Mutational analysis of a minibinder against a bacterial JAB domain-containing protein

Target, a bacterial JAB domain-containing protein: MSKRLHQQIAKLALEASPEEVCGVVQEGKAIRCENKASEPTQAFLIDAETYLKYVPDTIFHSHPFGVYGFSEHDIAVAANMDLISYVYVVETDTLEKWSAEKGIEVFNKVLNR

Starting minibinder, 66 residues: GPSGRAGFFIKPPEDPEDLNDPSKFTAKVQVFDAATGRFLTFEELPEEEREELLKAIEAFVARRRQ

Backbone model:
């Protein structure tokens, strides 16, 4: 699951770069959502209508440049909303997962080979 | 992301009966404000954002009733 999800999120992130991609994960599939942030190269935002359409337990976003992993703000959002969150770092091809149960888990610190 | 308002999330009420009452969603809605590092309540949102949230909640409730 994580390798297939990693590949899906990576593809979406590369297509969105230099903007952050964002979306939800449902049944192991990454579903891209429109990034409604006013500064989409620096942030992501999923609007209320889109969020309610999916009612997700898992979200994802990407950092195209300069930010390596979760910020404290990313974690605060996921924790407060009872979400599992993935962040994809484009520069290192790294996927990280955060959950309240396990904290941060890193799947690929370098290229996944 | 590192700036601005990093995410916008609505949390539906946990009680299934409340899913048919739009006013119960507004009590559960939280918007994270990255500039201040805290979540805003529905009442703290600008009027335009409150209206957008209400429309989204009403559309969700309407879809459930179909």

The site comprised the target segment Phe44 to Val55, strand residue Ile59, and a helical face running from His73 to Met81. It mixed nonpolar side chains with polar ones such as Asp47, Glu49 and Asn80. All structures and outcomes here were computed, and none came from a binding measurement.

Each variant was made from, and compared with, the best design so far, called the baseline. The first baseline was the starting design, which could not be placed reliably on the target. Below, target residues are labelled as such; all other residues and all mutations belong to the binder.

1. p.Phe9Tyr + p.Pro12Leu + p.Ala34Pro was predicted to improve binding and became the baseline. A defined pose emerged: strand residue Tyr9 lay against target Leu45, Asp47 and Ala48, loop residue Leu12 against target Leu52 and Val55, and loop residue Pro34 against target His73. Leucine may have supplied nonpolar surface and proline a stiffer loop, but their contributions were not separated.

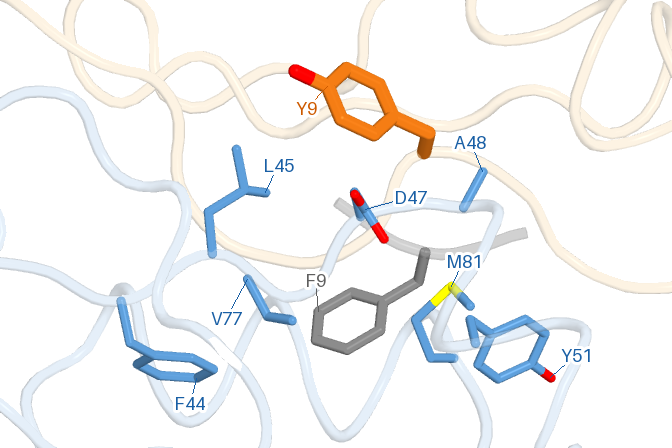
p.Phe9Tyr with target Phe44, Leu45, Asp47, Ala48, Tyr51, Val77 and Met81 (old side chain gray, new orange, target residues blue). Each close-up shows one of several predicted models, with close polar atoms joined by dashes; the text counts only contacts that most of the models share.

2. p.Ala56Lys reduced predicted binding. Ala56, in the third helix, had sat against target Ala48 and Glu49, and the variant had no reliable pose. Although lysine can pair with glutamate, this close approach probably left too little room for it.

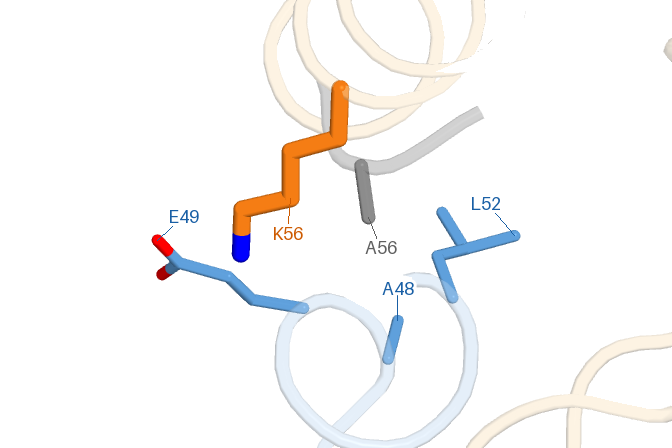
p.Ala56Lys with target Ala48, Glu49 and Leu52.

3. p.Phe8Met + p.Gln30Tyr + p.Arg63Met was predicted to impair binding, and the pose became uncertain. Loop residue Phe8 had occupied a hydrophobic patch of target Ile46, Tyr51, Ile59, Val77, Met81 and Leu83. Gln30 had hydrogen-bonded to target Asn80, and Arg63 had grazed target Leu52. Loss of the ring from that patch was one plausible cause.

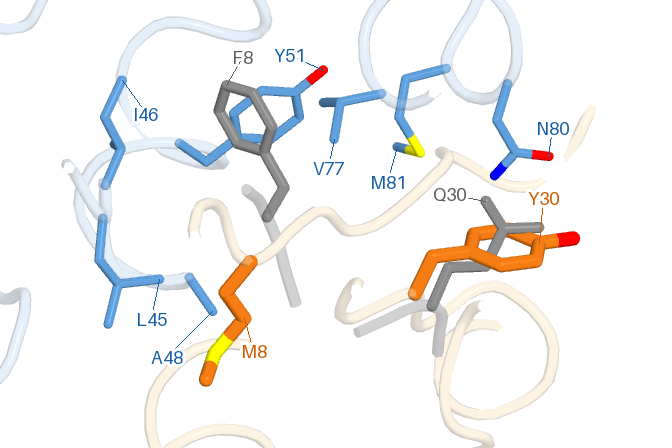
p.Phe8Met + p.Gln30Tyr with target Ile46, Tyr51, Val77, Asn80 and Met81.

4. With p.Tyr9Phe + p.Leu12Pro + p.Phe32Tyr, predicted binding was greatly reduced. The variant, which could not be placed reliably, reversed two earlier mutations and added a hydroxyl to strand residue Phe32, previously against target His73 and Val77. Losing leucine's contact with target Leu52 and Val55, or burying the new hydroxyl, may have contributed.

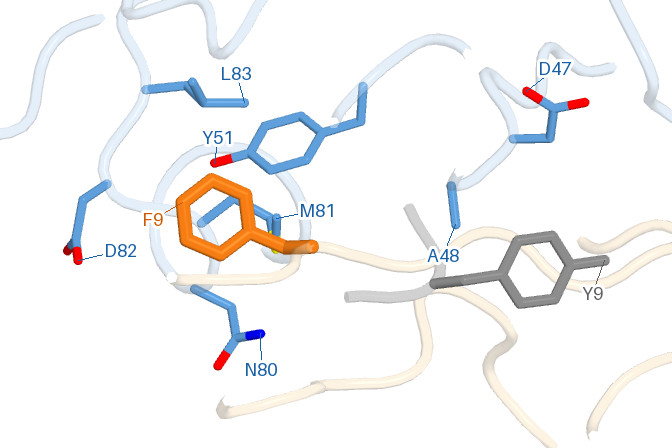
p.Tyr9Phe, overlaid on the earlier pose, with target Asp47, Ala48, Tyr51 and Met81.

5. p.Pro16Glu left predicted binding essentially unchanged and was not kept. Neither residue at this first-helix position made a persistent target contact. Elsewhere, Gly7 lost its backbone hydrogen bond with target Phe44 and Ile10 its contact with target Ala48, at no evident cost.

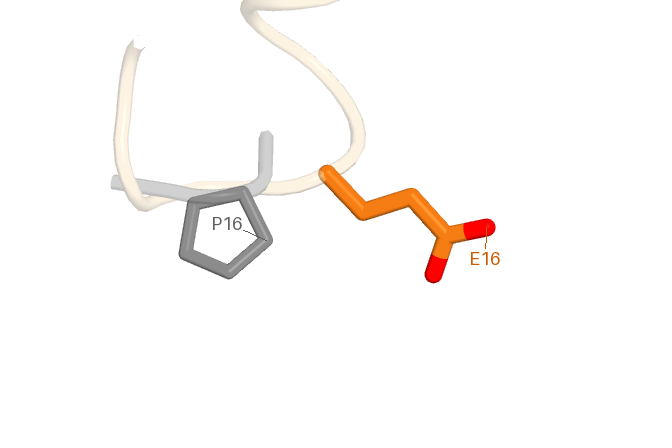
p.Pro16Glu, with no target residue near enough to draw.

6. p.Phe8Arg + p.Ile10Phe + p.Lys11Leu was predicted to impair binding severely, leaving no defined pose. In the first strand, Ile10 had contacted target Ala48 and Leu52. Lys11 had hydrogen-bonded to the target Asn80 backbone, lain along target Met81 and formed a salt bridge with target Asp82. Leucine could not reproduce those polar interactions, and arginine was probably ill suited to the hydrophobic surroundings of Phe8.

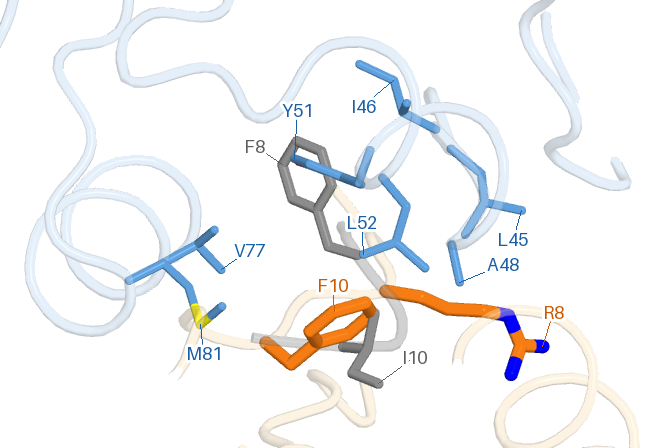
p.Phe8Arg + p.Ile10Phe with target Ile46, Ala48, Tyr51, Leu52, Val77 and Met81.

7. p.Phe8Val + p.Lys11Ala + p.Phe60Ser caused a large fall in predicted binding. Each mutation shrank an interface side chain, including third-helix residue Phe60, which had covered target Leu52. The pose was no longer reliable, possibly because too much contact surface had been removed at once.

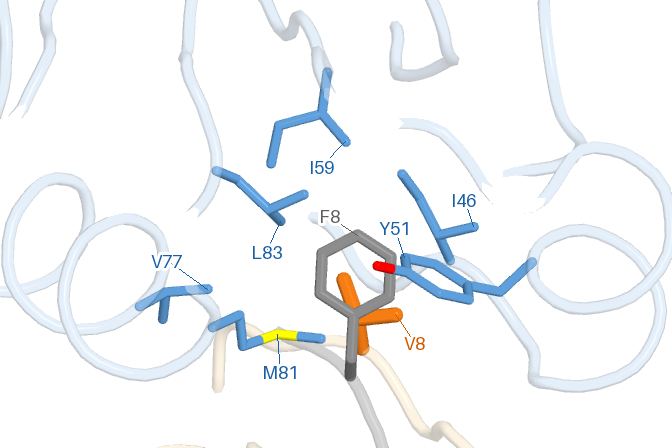
p.Phe8Val with target Ile46, Tyr51, Ile59, Val77, Met81 and Leu83.

8. For p.Gly4Met + p.Phe8Met + p.Phe32Lys, predicted binding was sharply reduced and the placement uncertain. Loop residue Gly4 had made no lasting contact, whereas both phenylalanines had engaged the target. Removing their rings and introducing a charge near target Val77 probably disrupted nonpolar packing.

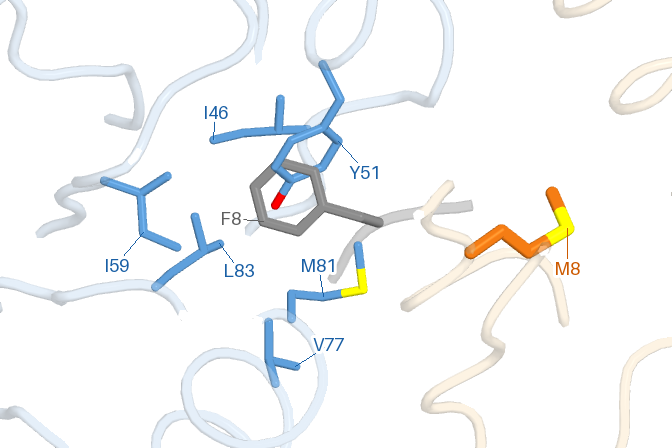
p.Phe8Met with target Ile46, Tyr51, Ile59, Val77, Met81 and Leu83.

9. p.Arg5Val made no clear difference to predicted binding and was not retained. Loop residue Arg5 had only brushed target Ala37, Phe44 and Leu45. Val5 formed a backbone hydrogen bond with target Phe44, while Pro2, Ser3 and Ala6 gained contacts with target Val67, Gln42 and Phe44, respectively. Gly7 lost its bond to target Phe44 and Ile10 its contact with target Ala48, suggesting an even exchange.

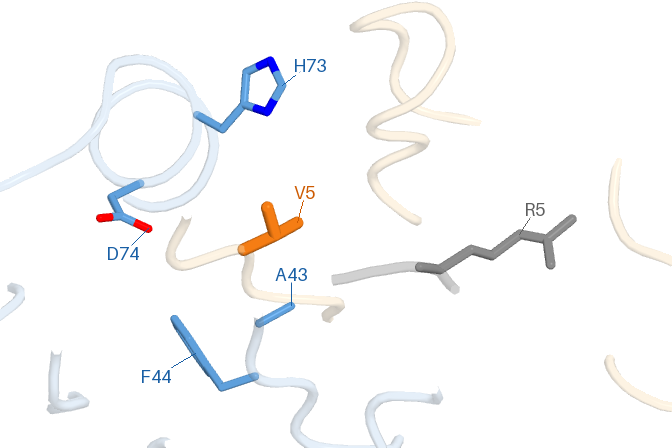
p.Arg5Val, with the earlier binder overlaid on the new pose, beside target Ala43, Phe44, His73 and Asp74.

10. p.Gly4Ala + p.Ala35Arg + p.Arg50Gln improved predicted binding, and all three mutations were carried forward. Loop positions 4 and 35 and helical position 50 made no persistent target contact before or after. Elsewhere, Arg63 gained a hydrogen bond to the target Leu52 backbone, and Gln30 lost its bond to target Asn80. These contacts did not clearly explain the gain.

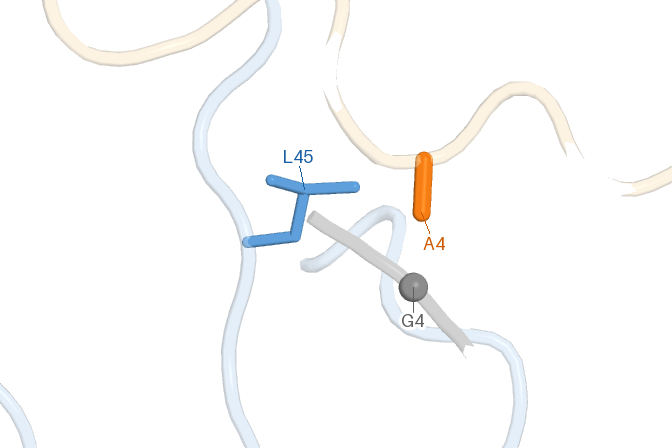
p.Gly4Ala, with the earlier binder overlaid on the new pose, beside target Leu45.

11. p.Ala4Val + p.Phe39Tyr + p.Leu53Arg was predicted to impair binding greatly, with no dependable pose. Ala4 had lacked a stable contact, third-strand residue Phe39 had rested on target Asn80, and helical Leu53 had lightly touched target Ala48 and Leu52. Arginine may have been poorly accommodated beside those nonpolar residues, or may have disturbed the binder's own fold.

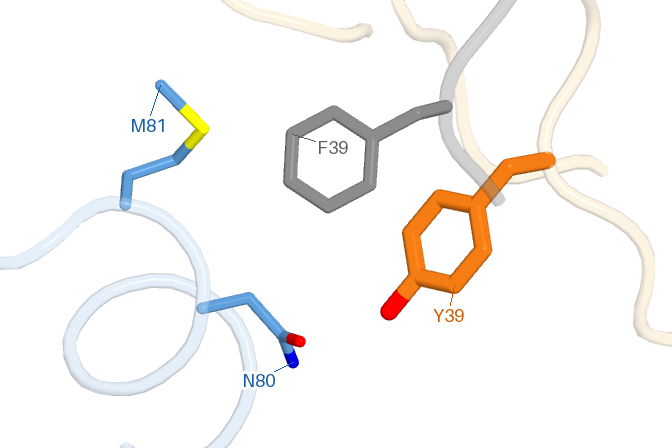
p.Phe39Tyr, overlaid on the earlier pose, with target Asn80 and Met81.

12. With p.Phe8Val + p.Lys11Glu + p.Phe32Met, predicted binding dropped steeply and the pose was unresolved. In this baseline, Phe8 had contacted target Ile46, Lys11 target Met81 and the Asn80 backbone, and Phe32 target Val77, Asn80 and Met81. A glutamate carboxylate cannot donate lysine's hydrogen bond, which may have compounded the loss of aromatic surface.

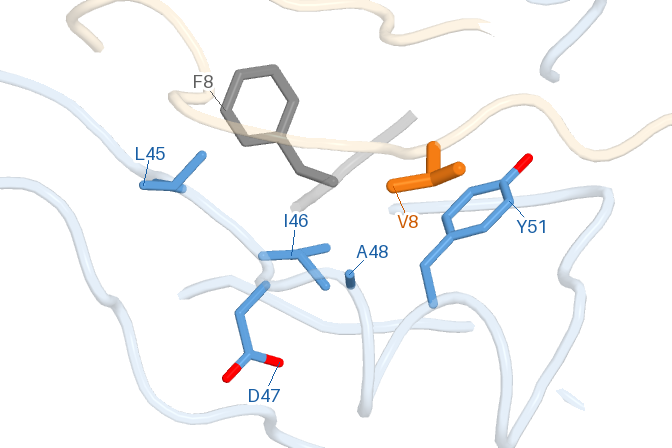
p.Phe8Val, overlaid on the earlier pose, with target Leu45, Ile46, Asp47, Ala48 and Tyr51.

13. p.Leu12Pro + p.Val29Ala + p.Arg35Ala reduced predicted binding and shifted the pose. Pro12 still met target Val55, the Ala29 backbone gained a hydrogen bond to target Asn80, and position 35 remained unengaged. Phe25, Lys28 and Gln30 gained contacts, but Ile10 left target Tyr51 and Lys11 left target Asn80 and Met81. Proline's constrained backbone may have repositioned the preceding strand, although it was not tested alone.

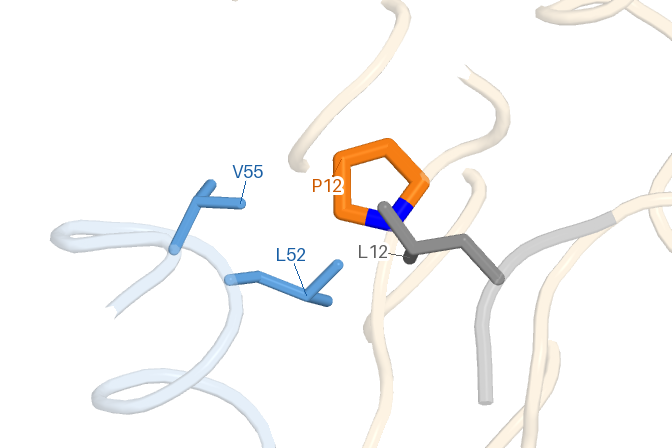
p.Leu12Pro with target Leu52 and Val55.

14. p.Leu12Met + p.Phe32Ile + p.Arg63Glu was predicted to impair binding strongly. Met12 reached target Leu52 as well as Val55, but Ile32 kept only target Val77, giving up Asn80 and Met81. Glu63 lost arginine's hydrogen bond to the target Leu52 backbone. These losses probably outweighed any benefit from methionine's longer reach.

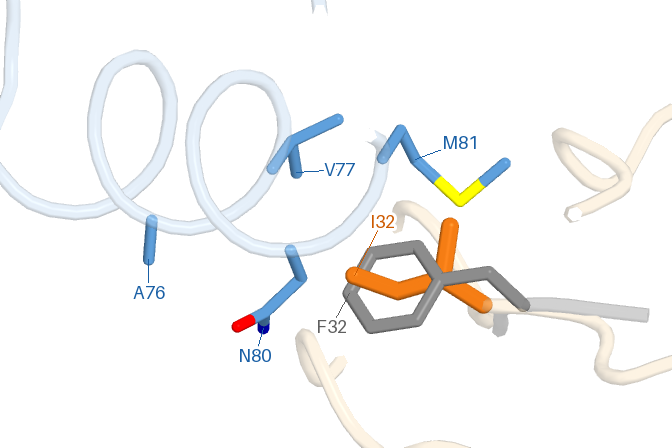
p.Phe32Ile with target Ala76, Val77, Asn80 and Met81.

15. p.Lys11Ile greatly reduced predicted binding. Lys11 had lain along target Met81 and bonded to the target Asn80 backbone, whereas the variant had no reliable placement. A long, positively charged side chain seemed to suit this strand position better than a shorter, branched hydrophobe.

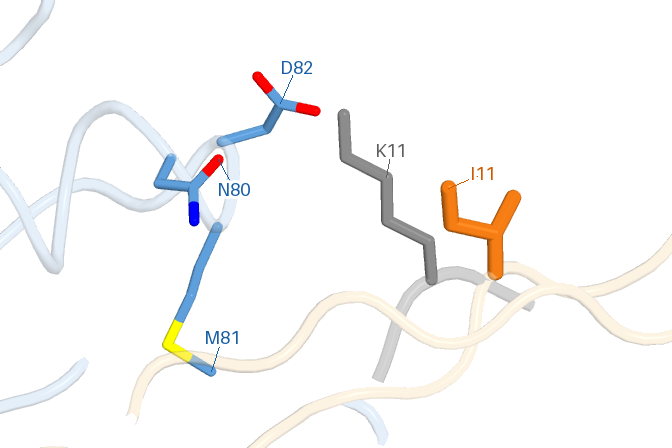
p.Lys11Ile with target Asn80, Met81 and Asp82.

16. p.Lys24Ala was predicted to improve binding greatly and became the baseline. Neither residue at this second-helix position held a target contact. However, neighbouring Phe25 now met target Leu52, and Phe8 gained target Asp47 and Ala48. The effect was presumably indirect, perhaps through alanine's small size or helical preference. Lys11 lost its hydrogen bond to target Asn80 and close contact with target Met81, so these were dispensable in the new arrangement.

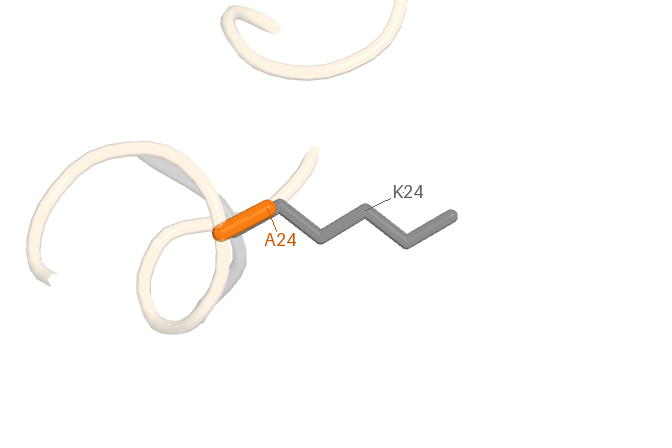
p.Lys24Ala, with no target residue near enough to draw.

17. After p.Lys11Arg, predicted binding was about the same, and lysine was retained. Lys11 now only grazed target Met81, and Arg11 made similarly slight contact with target Asn80 and Met81. The tolerance was consistent with a preference for a long, basic residue at the interface edge, while a new contact between Arg5 and target Leu45 brought no evident benefit.

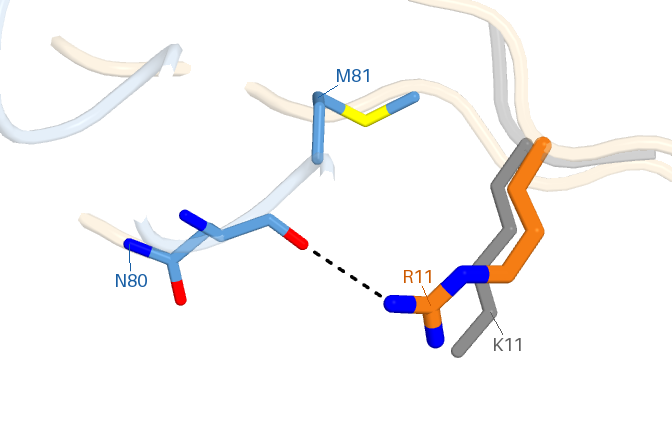
p.Lys11Arg with target Asn80 and Met81.

18. p.Phe8Arg + p.Tyr9Phe + p.Ile10Val severely reduced predicted binding. Phe8 had formed a backbone hydrogen bond with target Ile46 and covered target Asp47 and Ala48, whereas Arg8 merely brushed target Leu45 and Ile46. The shorter Val10 lost target Tyr51, Phe39 lost target Met81, and Glu52 lost its bond to the target Ala48 backbone. Phe9 added target Phe44 and Leu45, and Lys11 regained its salt bridge with target Asp82, but such gains apparently did not compensate.

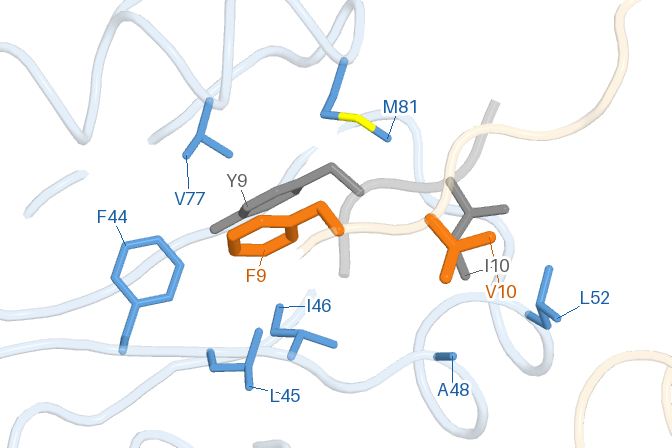
p.Tyr9Phe + p.Ile10Val with target Phe44, Leu45, Ala48, Leu52, Val77 and Met81.

19. p.Tyr9Phe + p.Pro34Tyr + p.Phe60Tyr left predicted binding effectively unchanged and was not adopted. Tyr9 by now lay against target Val77 and Met81, and Phe9 additionally reached target Tyr51 and Leu83. Tyr34 kept the contacts with target His73 and Val77, and Tyr60 stayed on target Leu52, which Leu12 also met. Preserved ring packing may explain the tolerance, although opposing effects could have cancelled.

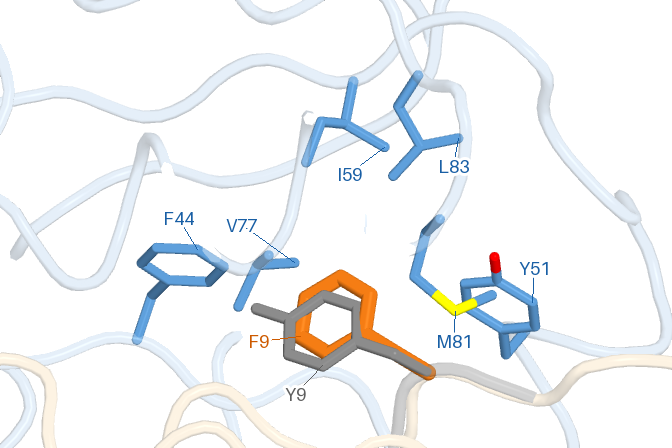
p.Tyr9Phe with target Phe44, Tyr51, Ile59, Val77, Met81 and Leu83.

The best design was variant 16, carrying p.Gly4Ala + p.Phe9Tyr + p.Pro12Leu + p.Lys24Ala + p.Ala34Pro + p.Ala35Arg + p.Arg50Gln. Its predicted binding was greatly improved over the start, and its interface was modelled with confidence.

Final minibinder: GPSARAGFYIKLPEDPEDLNDPSAFTAKVQVFDPRTGRFLTFEELPEEEQEELLKAIEAFVARRRQ

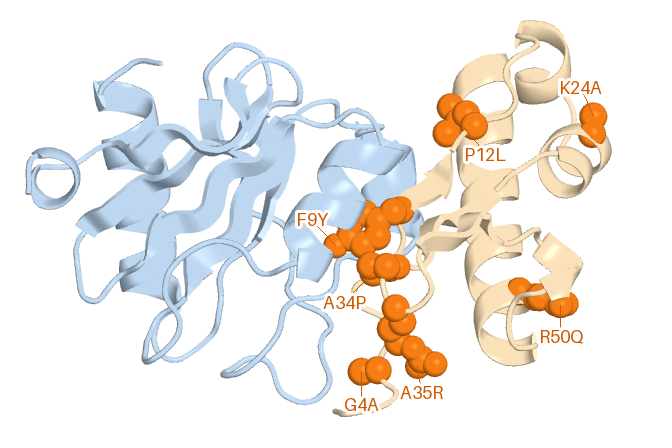
The whole final complex, with the target pale blue, the binder pale orange and side chains that differ from the start as orange spheres.

Overall, the predictions favored aromatic and aliphatic coverage of both target helices at the site. On one side, Phe8 covered target Asp47 and Ala48 and paired its backbone with target Ile46. Ile10 met target Ala48, Tyr51 and Leu52, Leu12 met target Val55, and Phe25 and Phe60 converged on target Leu52. On the other side, the rings of Tyr9, Phe32, Pro34 and Phe39 covered the target face from His73 to Met81. Alternative rings were tolerated together at positions 9, 34 and 60.

In the third helix, the favored design had a small Ala56 against target Ala48 and Glu49, with Glu52 and Arg63 hydrogen-bonding to the target backbone at Ala48 and Leu52, respectively. Glu52 also lay near the like-charged target Asp47, but was never varied. Beyond the main interface, the predictions favored lysine or arginine at position 11 and alanine at position 24.

The clearest substitutions to avoid, each tested alone, were lysine at position 56 and isoleucine at position 11. Every variant that replaced Phe8, Ile10, Phe32 or Arg63, or restored Pro12, also had reduced predicted binding, although those mutations were only examined in combinations.